The target was a bacterial DUF433 domain-containing protein.

Target sequence: MLGKIINIDPEILGGTPVFSGTRVPVKNLFDYLEAGKSIDMFIEDFDTINKKQILQLLELTNKLLLTSTQILNENFA

Starting antibody Fv (heavy chain H:, light chain L:, each numbered sequentially): VH: EVQLVESGGGLVQPGGSLRLSCAASEIISRPRSQRWVRQAPGKGLEWVSDINKDGSTYYADSVKGRFSISRDNSKNTMYLQMSDLRAEDTAVYYCARPGGLGSRGMDVWGQGTTVTVSS VL: DIQMTQSPASLSASVGDRVTISCQASQDVYYNLNWYQHKPGRAPKLLIFDADELHTGVPSRFSGSGSGTHFTLTISSLQPEDIATYYCLQHVGDSATFGGGTKVEIK

In silico complex, binder last:
């Protein structure tokens, strides 16, 4: 599951997490969104990425955030 | 709407050189990925080379070391410098790019320019 | 290199028939697969991008499906103007590879 979305390979940008099948850092998406830029603009600028990969990453990120928050709250209750 | 026109094709002897050009009909306000694709007589389409937005270049193994892709944004023109040409490089060469904002994939193509490598 | 195997190499069908063309990748290409239509004397035309997304202006009788290593292009009701050679293209990482093409003719 994760390897179909994010790839970490020492031979690719020194092990920087990239979208699988590309050399585009995952961080670049968040930089775009944080600058107020659209997913469509991101895809135009990084045309080896497709919208399905971005949506899968965002869903994974949301799931990991919510799960981590649950674990932290349980450990400090 | 962007239109692409290839030029520079012709007859050349083995070992010779040619420079192909791909001129865009409109000023390209942002660098975009651009591509060369060829088709040898009686064969299918073959990817040749890409130049990405950031200027990075990529080549098919069959042409690596002999062909060089480049771009001059001030002239809205992409180039393919071909050296050490061989008979198997005989083909129609197409250039391609994305059409505009929001375009996905290479959806604008030229009509092709013919390169013939023959002694 | 990623190899793309396209089948059949050619087919003949009647107007109105459903036509299915397949493309097999030698390794995972995710959704990074496009379909092109190429008619003699014309430039190639993008039909499908990202495996299953219909390009603007392409008739809805064309559809794409698949991910990973196996992909299909379907023409739900073949029309005379669909006589062409169809190519899949993978574009993973720093490379691209066309399939060998499928020539479609009308009986």
């Amino acid at each position: 599951m994760l390897g179909k979305i994010i790839n970490i390979d020492p031979e690719i940008l020194g092990g920087t997490p990239v979208f699988s099948g590309t050399r585009v850092p995952v961080k670049n998406l968040f930089d775009y969104l944080e600058a107020g830029k659209s997913i469509d603009m991101f895809i135009e600028d990084f045309d080896t990425i497709n919208k399905k990969q971005i949506l899968q990453l965002l869903e994974l990120t949301n799931k990991l955030l919510l799960t981590s928050t649950q674990i932290l709250n349980e450990n400090f209750a | 709407e962007v239109q692409l026109v290839e030029s520079g094709g012709g007859l050349v002897q083995p070992g010779g050189s040619l420079r192909l050009s791909c001129a865009a009909s409109e000023i390209i306000s942002r660098p975009r990925s651009q591509r060369w694709v060829r088709q040898a007589p009686g064969k299918g389409l073959e990817w040749v080379s890409d130049i990405n937005k950031d200027g990075s270049t990529y080549y098919a193994d069959s042409v690596k070391g002999r062909f060089s892709i480049s771009r001059d944004n001030s002239k809205n023109t992409m180039y393919l410098q071909m050296s050490d040409l061989r008979a198997e490089d005989t083909a129609v060469y197409y250039c391609a790019r994305p059409g505009g904002l929001g375009s996905r994939g290479m959806d604008v193509w030229g009509q092709g320019t013919t390169v013939t490598v023959s002694s | 290199d990623i190899q793309m195997t396209q089948s059949p190499a050619s087919l003949s069908a009647s107007v109105g028939d459903r036509v299915t063309i397949s493309c097999q990748a030698s390794q995972d290409v995710y959704y990074n697969l496009n379909w092109y239509q190429h008619k003699p004397g014309r430039a190639p035309k993008l039909l499908i991008f990202d495996a299953d997304e219909l390009h603007t202006g392409v008739p809805s009788r064309f559809s794409g499906s698949g991910s990973g290593t196996h992909f299909t292009l379907t023409i739900s009701s073949l029309q005379p103007e669909d006589i062409a050679t169809y190519y899949c293209l993978q574009h993973v990482g720093d490379s691209a590879t066309f399939g060998g093409g499928t020539k479609v003719e009308i009986k």

Nothing was tested at the bench, so every structure and every change in binding below came from computation.

## Design 1

Lysine in place of L:Asp28, with valine in place of L:Asp94, was predicted to weaken binding. Both mutations removed negative charge from the light-chain loops. Neither this design nor the starting antibody could be placed reliably on the target, so no contacts explained the result.

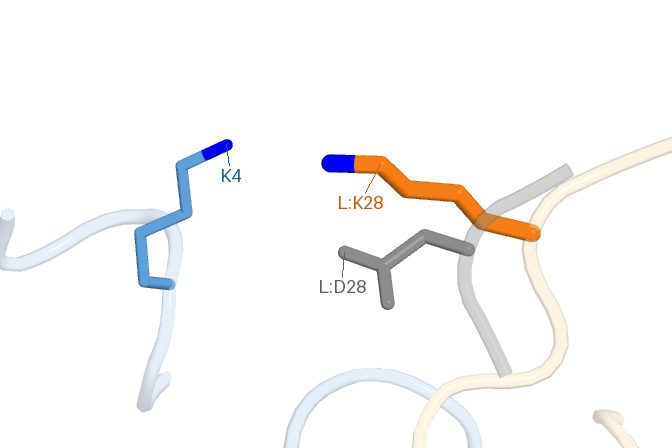
Lysine in place of L:Asp28 near target Lys4, with the old side chain gray, the new one orange and the target blue. Here and below, any dashes link polar atoms that lie close in one sampled model; the text follows the consensus of the predictions, so the two can differ.

## Design 2

Histidines in place of H:Arg30 and H:Arg32, tyrosine in place of H:Gly102 and proline in place of L:Tyr30 were together predicted to weaken binding. CDR-H1 lost positive charge and two other loops lost backbone freedom, but the binding mode stayed uncertain and no single mutation could be blamed.

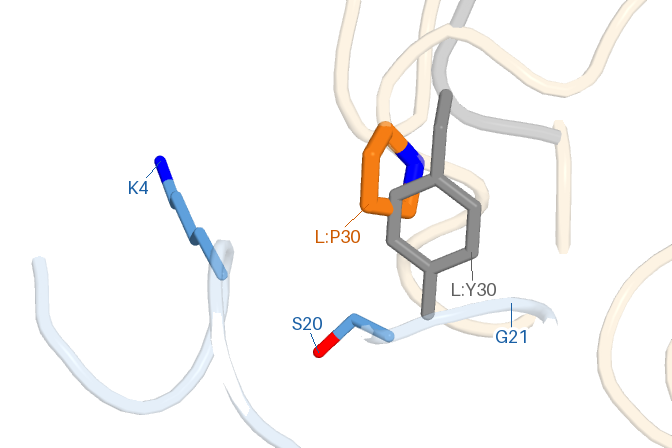
Proline in place of L:Tyr30, with target Lys4, Ser20 and Gly21.

## Design 3

With alanine in place of L:Asp52 and methionine in place of L:His91, predicted binding weakened. Polar groups in CDR-L2 and CDR-L3 became nonpolar, though there was no dependable complex in which to judge their partners.

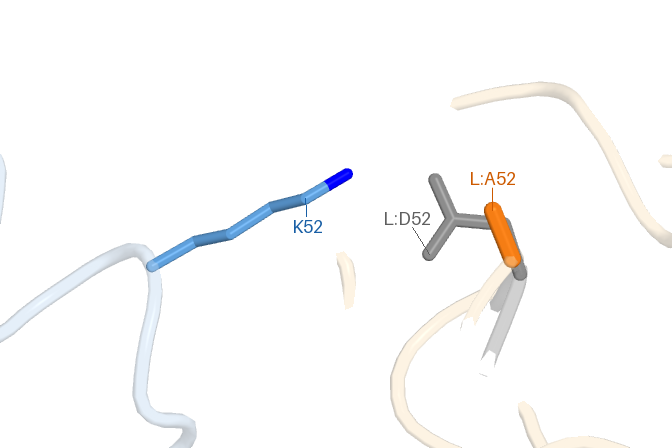
Alanine in place of L:Asp52, with target Lys52.

## Design 4

Proline in place of L:Tyr31 was predicted to weaken binding on its own. Losing an aromatic ring or constraining CDR-L1 might have been responsible, but the placement was too uncertain to tell.

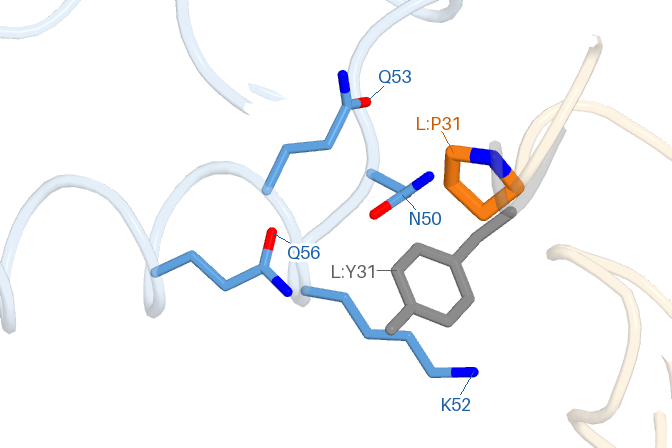
Proline in place of L:Tyr31, with target Asn50, Lys52, Gln53 and Gln56.

## Design 5

Arginine in place of H:Lys53, lysine in place of H:Leu101, asparagine in place of L:Tyr30 and histidine in place of L:Tyr31 were predicted to weaken binding. These more polar loops gave no trustworthy pose either, and the starting antibody remained the incumbent.

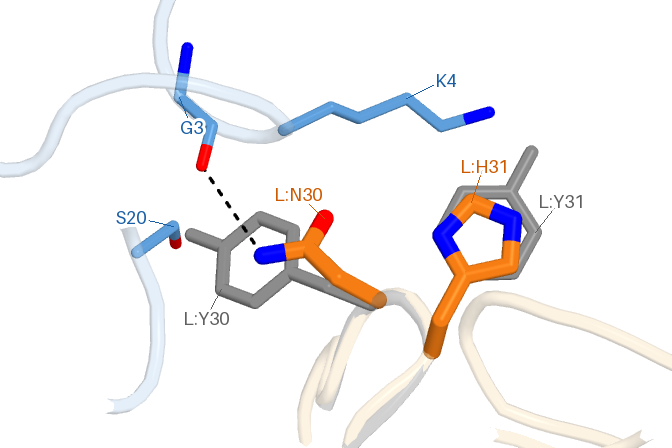
Asparagine in place of L:Tyr30 and histidine in place of L:Tyr31 near target Gly3, Lys4 and Ser20, with the old binder overlaid on the new pose.

## Design 6

Leucine in place of H:Lys53, with methionine in place of L:Gly93, was predicted to strengthen binding. A well-defined complex appeared for the first time. H:Leu53, in CDR-H2, rested against target Asp45. L:Met93, in CDR-L3, lay across target loop residues Ile12, Gly21, Thr22 and Arg23, and formed a main-chain hydrogen bond with Gly21.

Methionine's long, flexible side chain plausibly filled space that glycine could not, although the two mutations shared the credit. Both were carried forward.

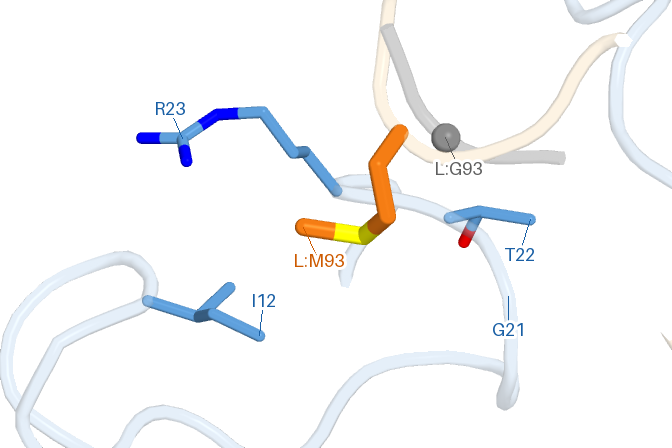
Methionine in place of L:Gly93, with target Ile12, Gly21, Thr22 and Arg23.

## Design 7

Threonines in place of H:Ser33, L:Asn32 and L:Val92, plus proline in place of H:Leu101, were predicted to strengthen binding. H:Thr33 hydrogen-bonded to target Asp47, which serine had only grazed. L:Thr32 packed against target Thr48 but lost asparagine's bond to its backbone. L:Thr92 sat more loosely on target Gly21 than valine had, and H:Pro101, like leucine, just brushed target Glu44.

Elsewhere, L:Tyr31 gained packing against target Asn50 and Gln53 and a hydrogen bond to Gln56, while L:Asp94 lost its salt bridge to target Arg23. The new contacts may have outweighed the losses, and all four mutations joined the incumbent.

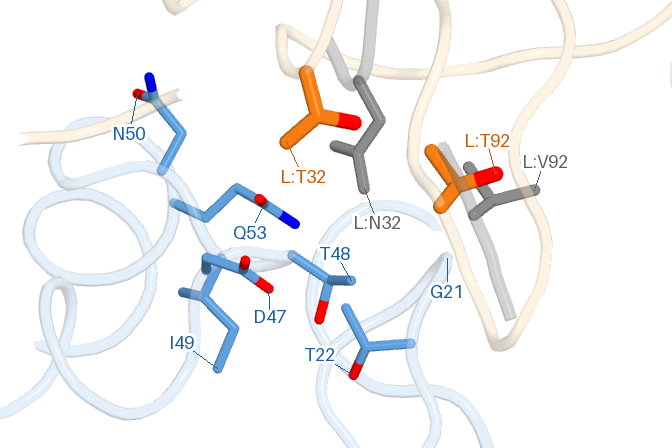
Threonines in place of L:Asn32 and L:Val92, with target Gly21, Thr22, Asp47, Thr48 and Asn50.

## Design 8

Asparagine in place of H:Thr33, with leucine in place of H:Arg104, was predicted to weaken binding. In the incumbent, H:Thr33 bonded to target Asp47, while H:Arg104 packed against target Ile43 and hydrogen-bonded to the backbones of Ile43 and Ile49. A leucine side chain cannot donate such bonds, which may partly explain why the pose became unreliable. Neither mutation was kept.

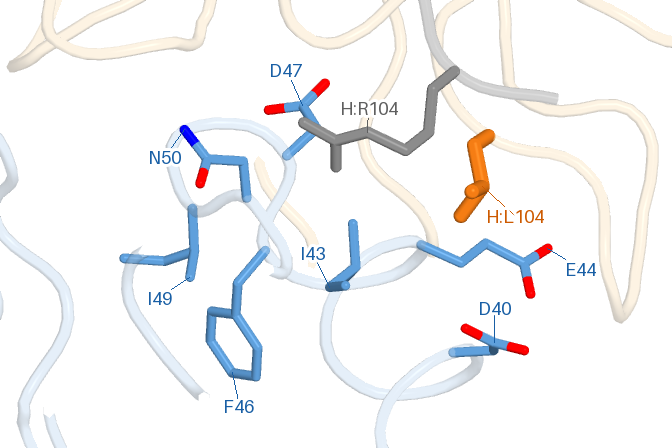
Leucine in place of H:Arg104, with target Ile43, Glu44, Asp47 and Ile49.

## Design 9

Leucine in place of L:Ser95 was predicted to strengthen binding greatly. Neither residue made lasting contact with the target, so the effect was presumably indirect, perhaps through the shape of CDR-L3.

H:Tyr58 now packed against target Arg23, and L:Thr32 bonded to the backbone of target Thr48. Meanwhile, H:Arg30 lost its packing on target Met41, H:Thr33 its bond to target Asp47, and L:Tyr31 its contact with target Gln53. These exchanges did not readily explain so large a gain. This design became the incumbent.

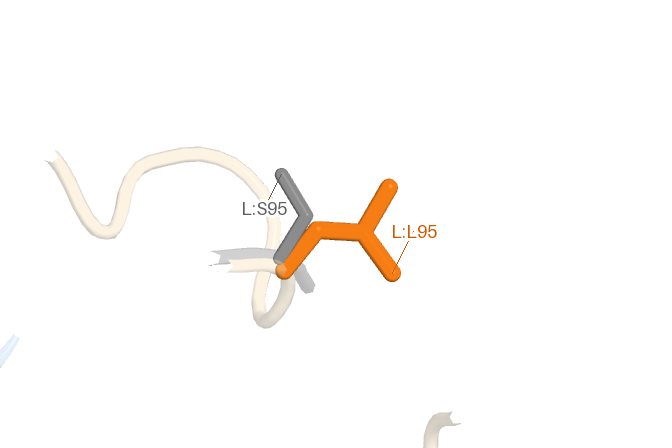
Leucine in place of L:Ser95, with no target residue near enough to show.

## Design 10

Glycine in place of H:Arg32, arginine in place of L:Asp50 and serines in place of L:Asp52 and L:Thr92 were predicted to weaken binding sharply. H:Arg32 had held target Glu44 through packing, a salt bridge and a bond to its backbone. L:Asp52 had paired with target Lys52, L:Asp50 had rested on target Asn50, and L:Thr92 had only skimmed target Gly21.

No reliable pose survived. Removing charge pairs and adding a positive charge near the target's lysine were plausible causes, though neither was isolated.

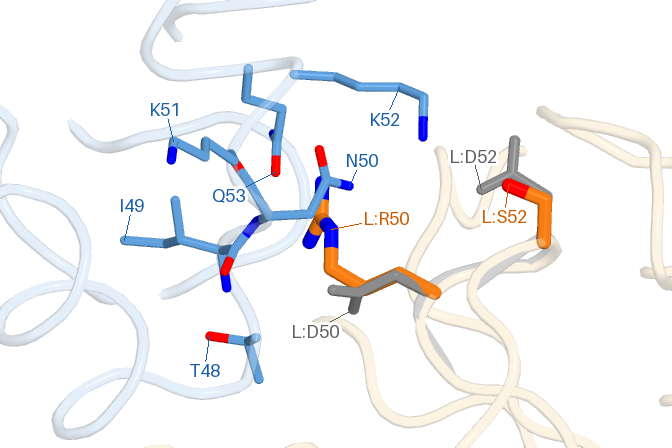
Arginine in place of L:Asp50 and serine in place of L:Asp52 near target Asn50, Lys51 and Lys52, with the variant overlaid on the earlier pose.

## Design 11

Phenylalanine in place of H:Leu53, methionine in place of H:Tyr58, proline in place of H:Gly100 and leucine in place of H:Arg104 were predicted to weaken binding. H:Phe53 kept leucine's contact with target Phe46 and added Asp45. However, H:Met58 lost tyrosine's packing on target Arg23, and H:Pro100 lost glycine's faint contact with target Glu44. H:Leu104 still touched target Ile43 but made none of arginine's backbone bonds.

L:Thr32 also lost its bond to target Thr48. New bonds from H:Thr33 and L:His91 to target Asp47 apparently did not compensate, and the incumbent stood.

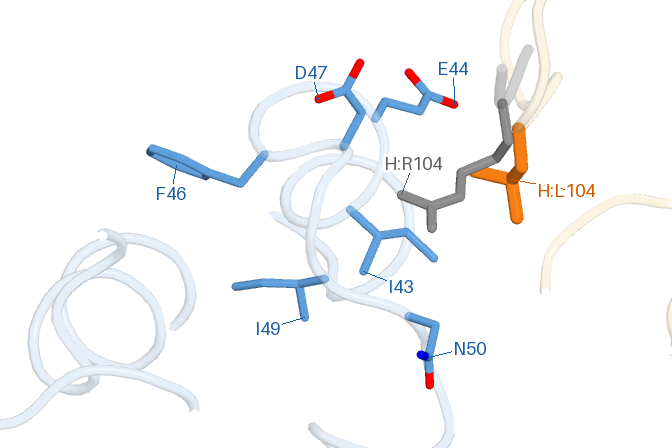
Leucine in place of H:Arg104, with target Ile43, Phe46, Asp47 and Ile49.

## Design 12

Predicted binding weakened greatly with lysine in place of H:Leu53 and valine in place of L:Met93. H:Lys53 touched target Asp45 instead of Phe46, without forming a salt bridge. L:Val93 kept the main-chain bond to target Gly21 and packing on Gly21 and Arg23, but no longer reached Ile12 or Thr22.

L:Thr32 also left target Thr48 and L:His91 left target Asp47, although H:Thr33 regained its bond there. As in design 6, nonpolar packing seemed to matter at one or both mutated positions. The mutations were dropped.

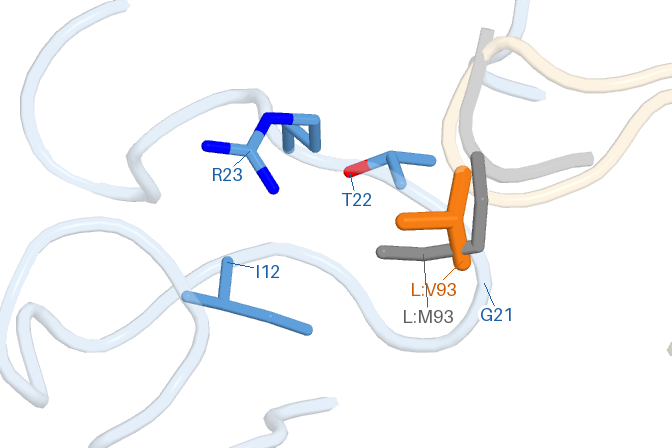
Valine in place of L:Met93, with target Ile12, Gly21, Thr22 and Arg23.

## Design 13

Tyrosine in place of H:Leu53 left predicted binding essentially unchanged. Both side chains packed against target Phe46, suggesting that the site accepted a ring but gained little from it. The incumbent kept leucine.

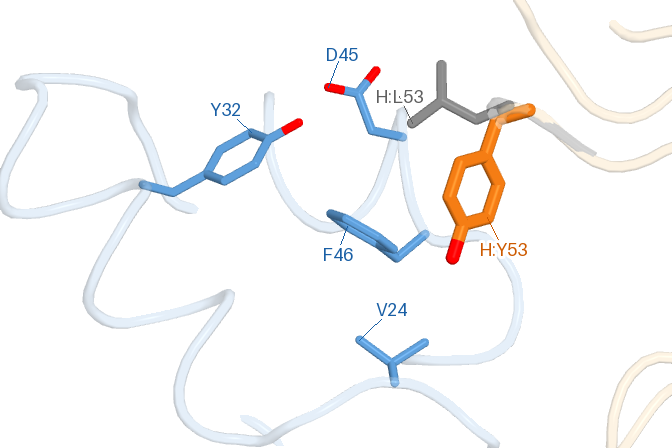
Tyrosine in place of H:Leu53, with target Val24, Tyr32, Asp45 and Phe46.

## Design 14

Isoleucine in place of L:Tyr30 was predicted to weaken binding. Tyrosine had covered target Ser20 and Gly21, whereas isoleucine reached only Ser20, and H:Tyr58 also lost its contact with target Arg23. A flat ring probably suited the exposed backbone at this glycine better than a branched chain did. Tyrosine stayed.

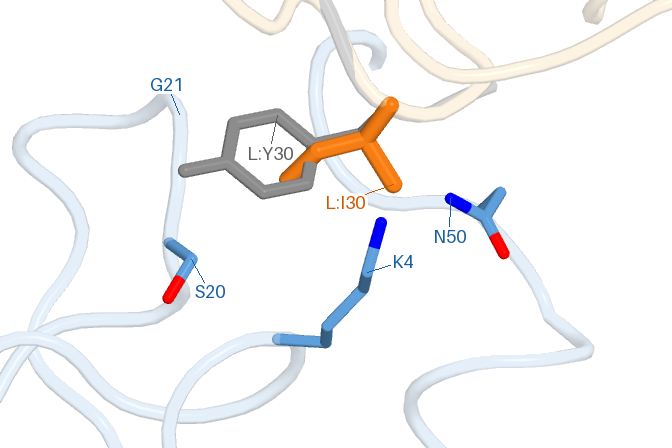
Isoleucine in place of L:Tyr30, with target Lys4, Ser20, Gly21 and Asn50.

## Design 15

Arginine in place of H:Ser103, with lysine in place of H:Arg104, was predicted to strengthen binding. H:Lys104 preserved the bonds to the backbones of target Ile43 and Ile49, kept the packing on Ile43 and added packing on Asp47. H:Arg103, like serine, only grazed target Glu44, and H:Arg32 lost its salt bridge to that residue.

Lysine's fit or the extra positive charge near an acidic patch could have helped. Both mutations entered the incumbent.

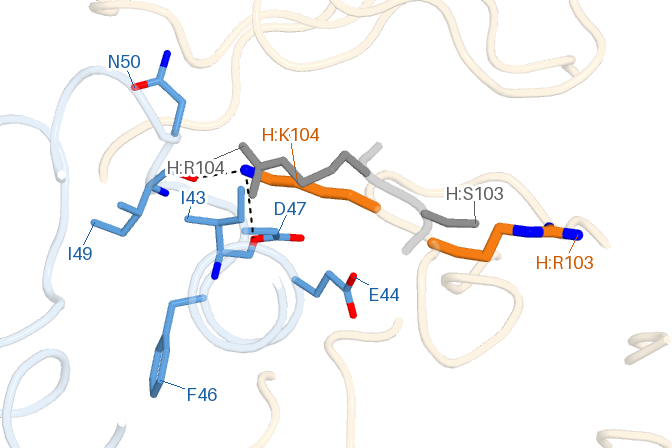
Arginine in place of H:Ser103 and lysine in place of H:Arg104, with target Ile43, Glu44, Asp47 and Ile49.

## Design 16

Tryptophan in place of H:Leu53, with lysine in place of L:His91, made no appreciable difference to predicted binding. H:Trp53 retained the packing on target Asp45 and Phe46 and added a bond to the Asp45 backbone. L:Lys91 retained the packing on target Asp47 and Thr48 and added a salt bridge to Asp47, which H:Thr33 also packed against and bonded.

However, H:Asp50 came close to the like-charged target Asp47, H:Lys104 lost its bond to target Ile43, and L:Thr32 lost its bond to target Thr48. Gains and losses seemingly cancelled, and the incumbent stayed.

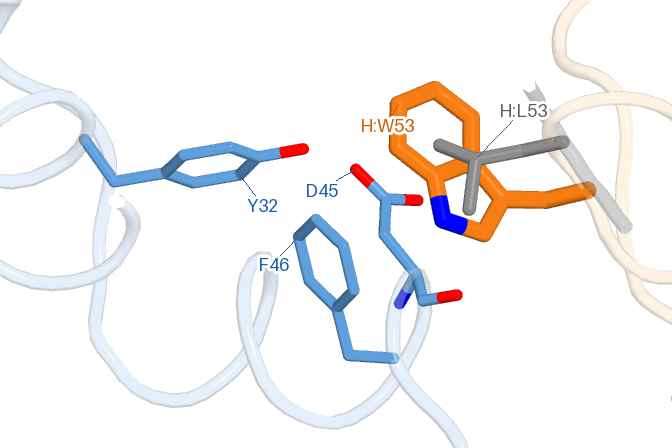
Tryptophan in place of H:Leu53, with target Tyr32, Asp45 and Phe46.

## What the predictions favored

Design 15 was the best overall, with a well-defined interface and far stronger predicted binding than the start. It carried H:Thr33, H:Leu53, H:Pro101, H:Arg103, H:Lys104, L:Thr32, L:Thr92, L:Met93 and L:Leu95.

Final sequence: VH: EVQLVESGGGLVQPGGSLRLSCAASEIISRPRTQRWVRQAPGKGLEWVSDINLDGSTYYADSVKGRFSISRDNSKNTMYLQMSDLRAEDTAVYYCARPGGPGRKGMDVWGQGTTVTVSS VL: DIQMTQSPASLSASVGDRVTISCQASQDVYYTLNWYQHKPGRAPKLLIFDADELHTGVPSRFSGSGSGTHFTLTISSLQPEDIATYYCLQHTMDLATFGGGTKVEIK

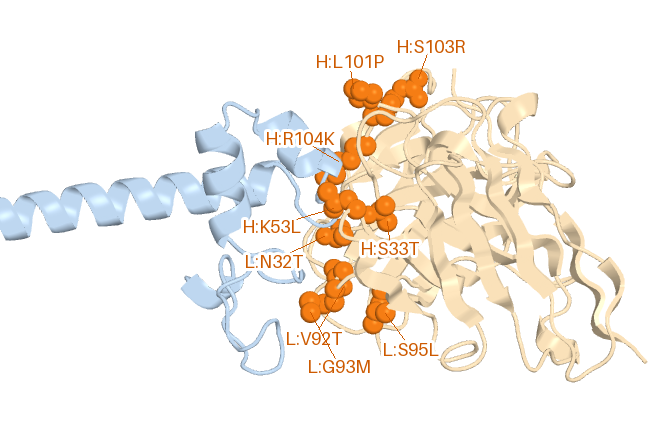
The final complex, with the target pale blue, the binder pale orange and the mutated side chains as orange spheres.

Along the target's acidic helix and the following loop, the predictions favored positive, hydrogen-bonding side chains. H:Arg30 and H:Arg32 engaged target Glu44 and Asp45, while lysine or arginine at H:104 reached the backbones of target Ile43 and Ile49. Target Phe46 suited leucine or an aromatic residue at H:53. Beyond it, L:His91 and L:Thr32 covered target Asp47 and Thr48, L:Tyr31 and L:Asp50 met target Asn50, and the acidic L:Asp52 paired with target Lys52.

Around target Ile12 and Ser20 to Arg23, the predictions favored broad packing from a long methionine at L:93 and tyrosines at L:30 and H:58. Leucine at L:95 gave the largest predicted gain without steady target contact.

The predictions argued against replacing the tyrosines at L:30 or L:31. With less certainty, since these mutations came in groups, they also disfavored lysine at H:53, valine at L:93, leucine at H:104 and removing the charges at H:32 and L:52.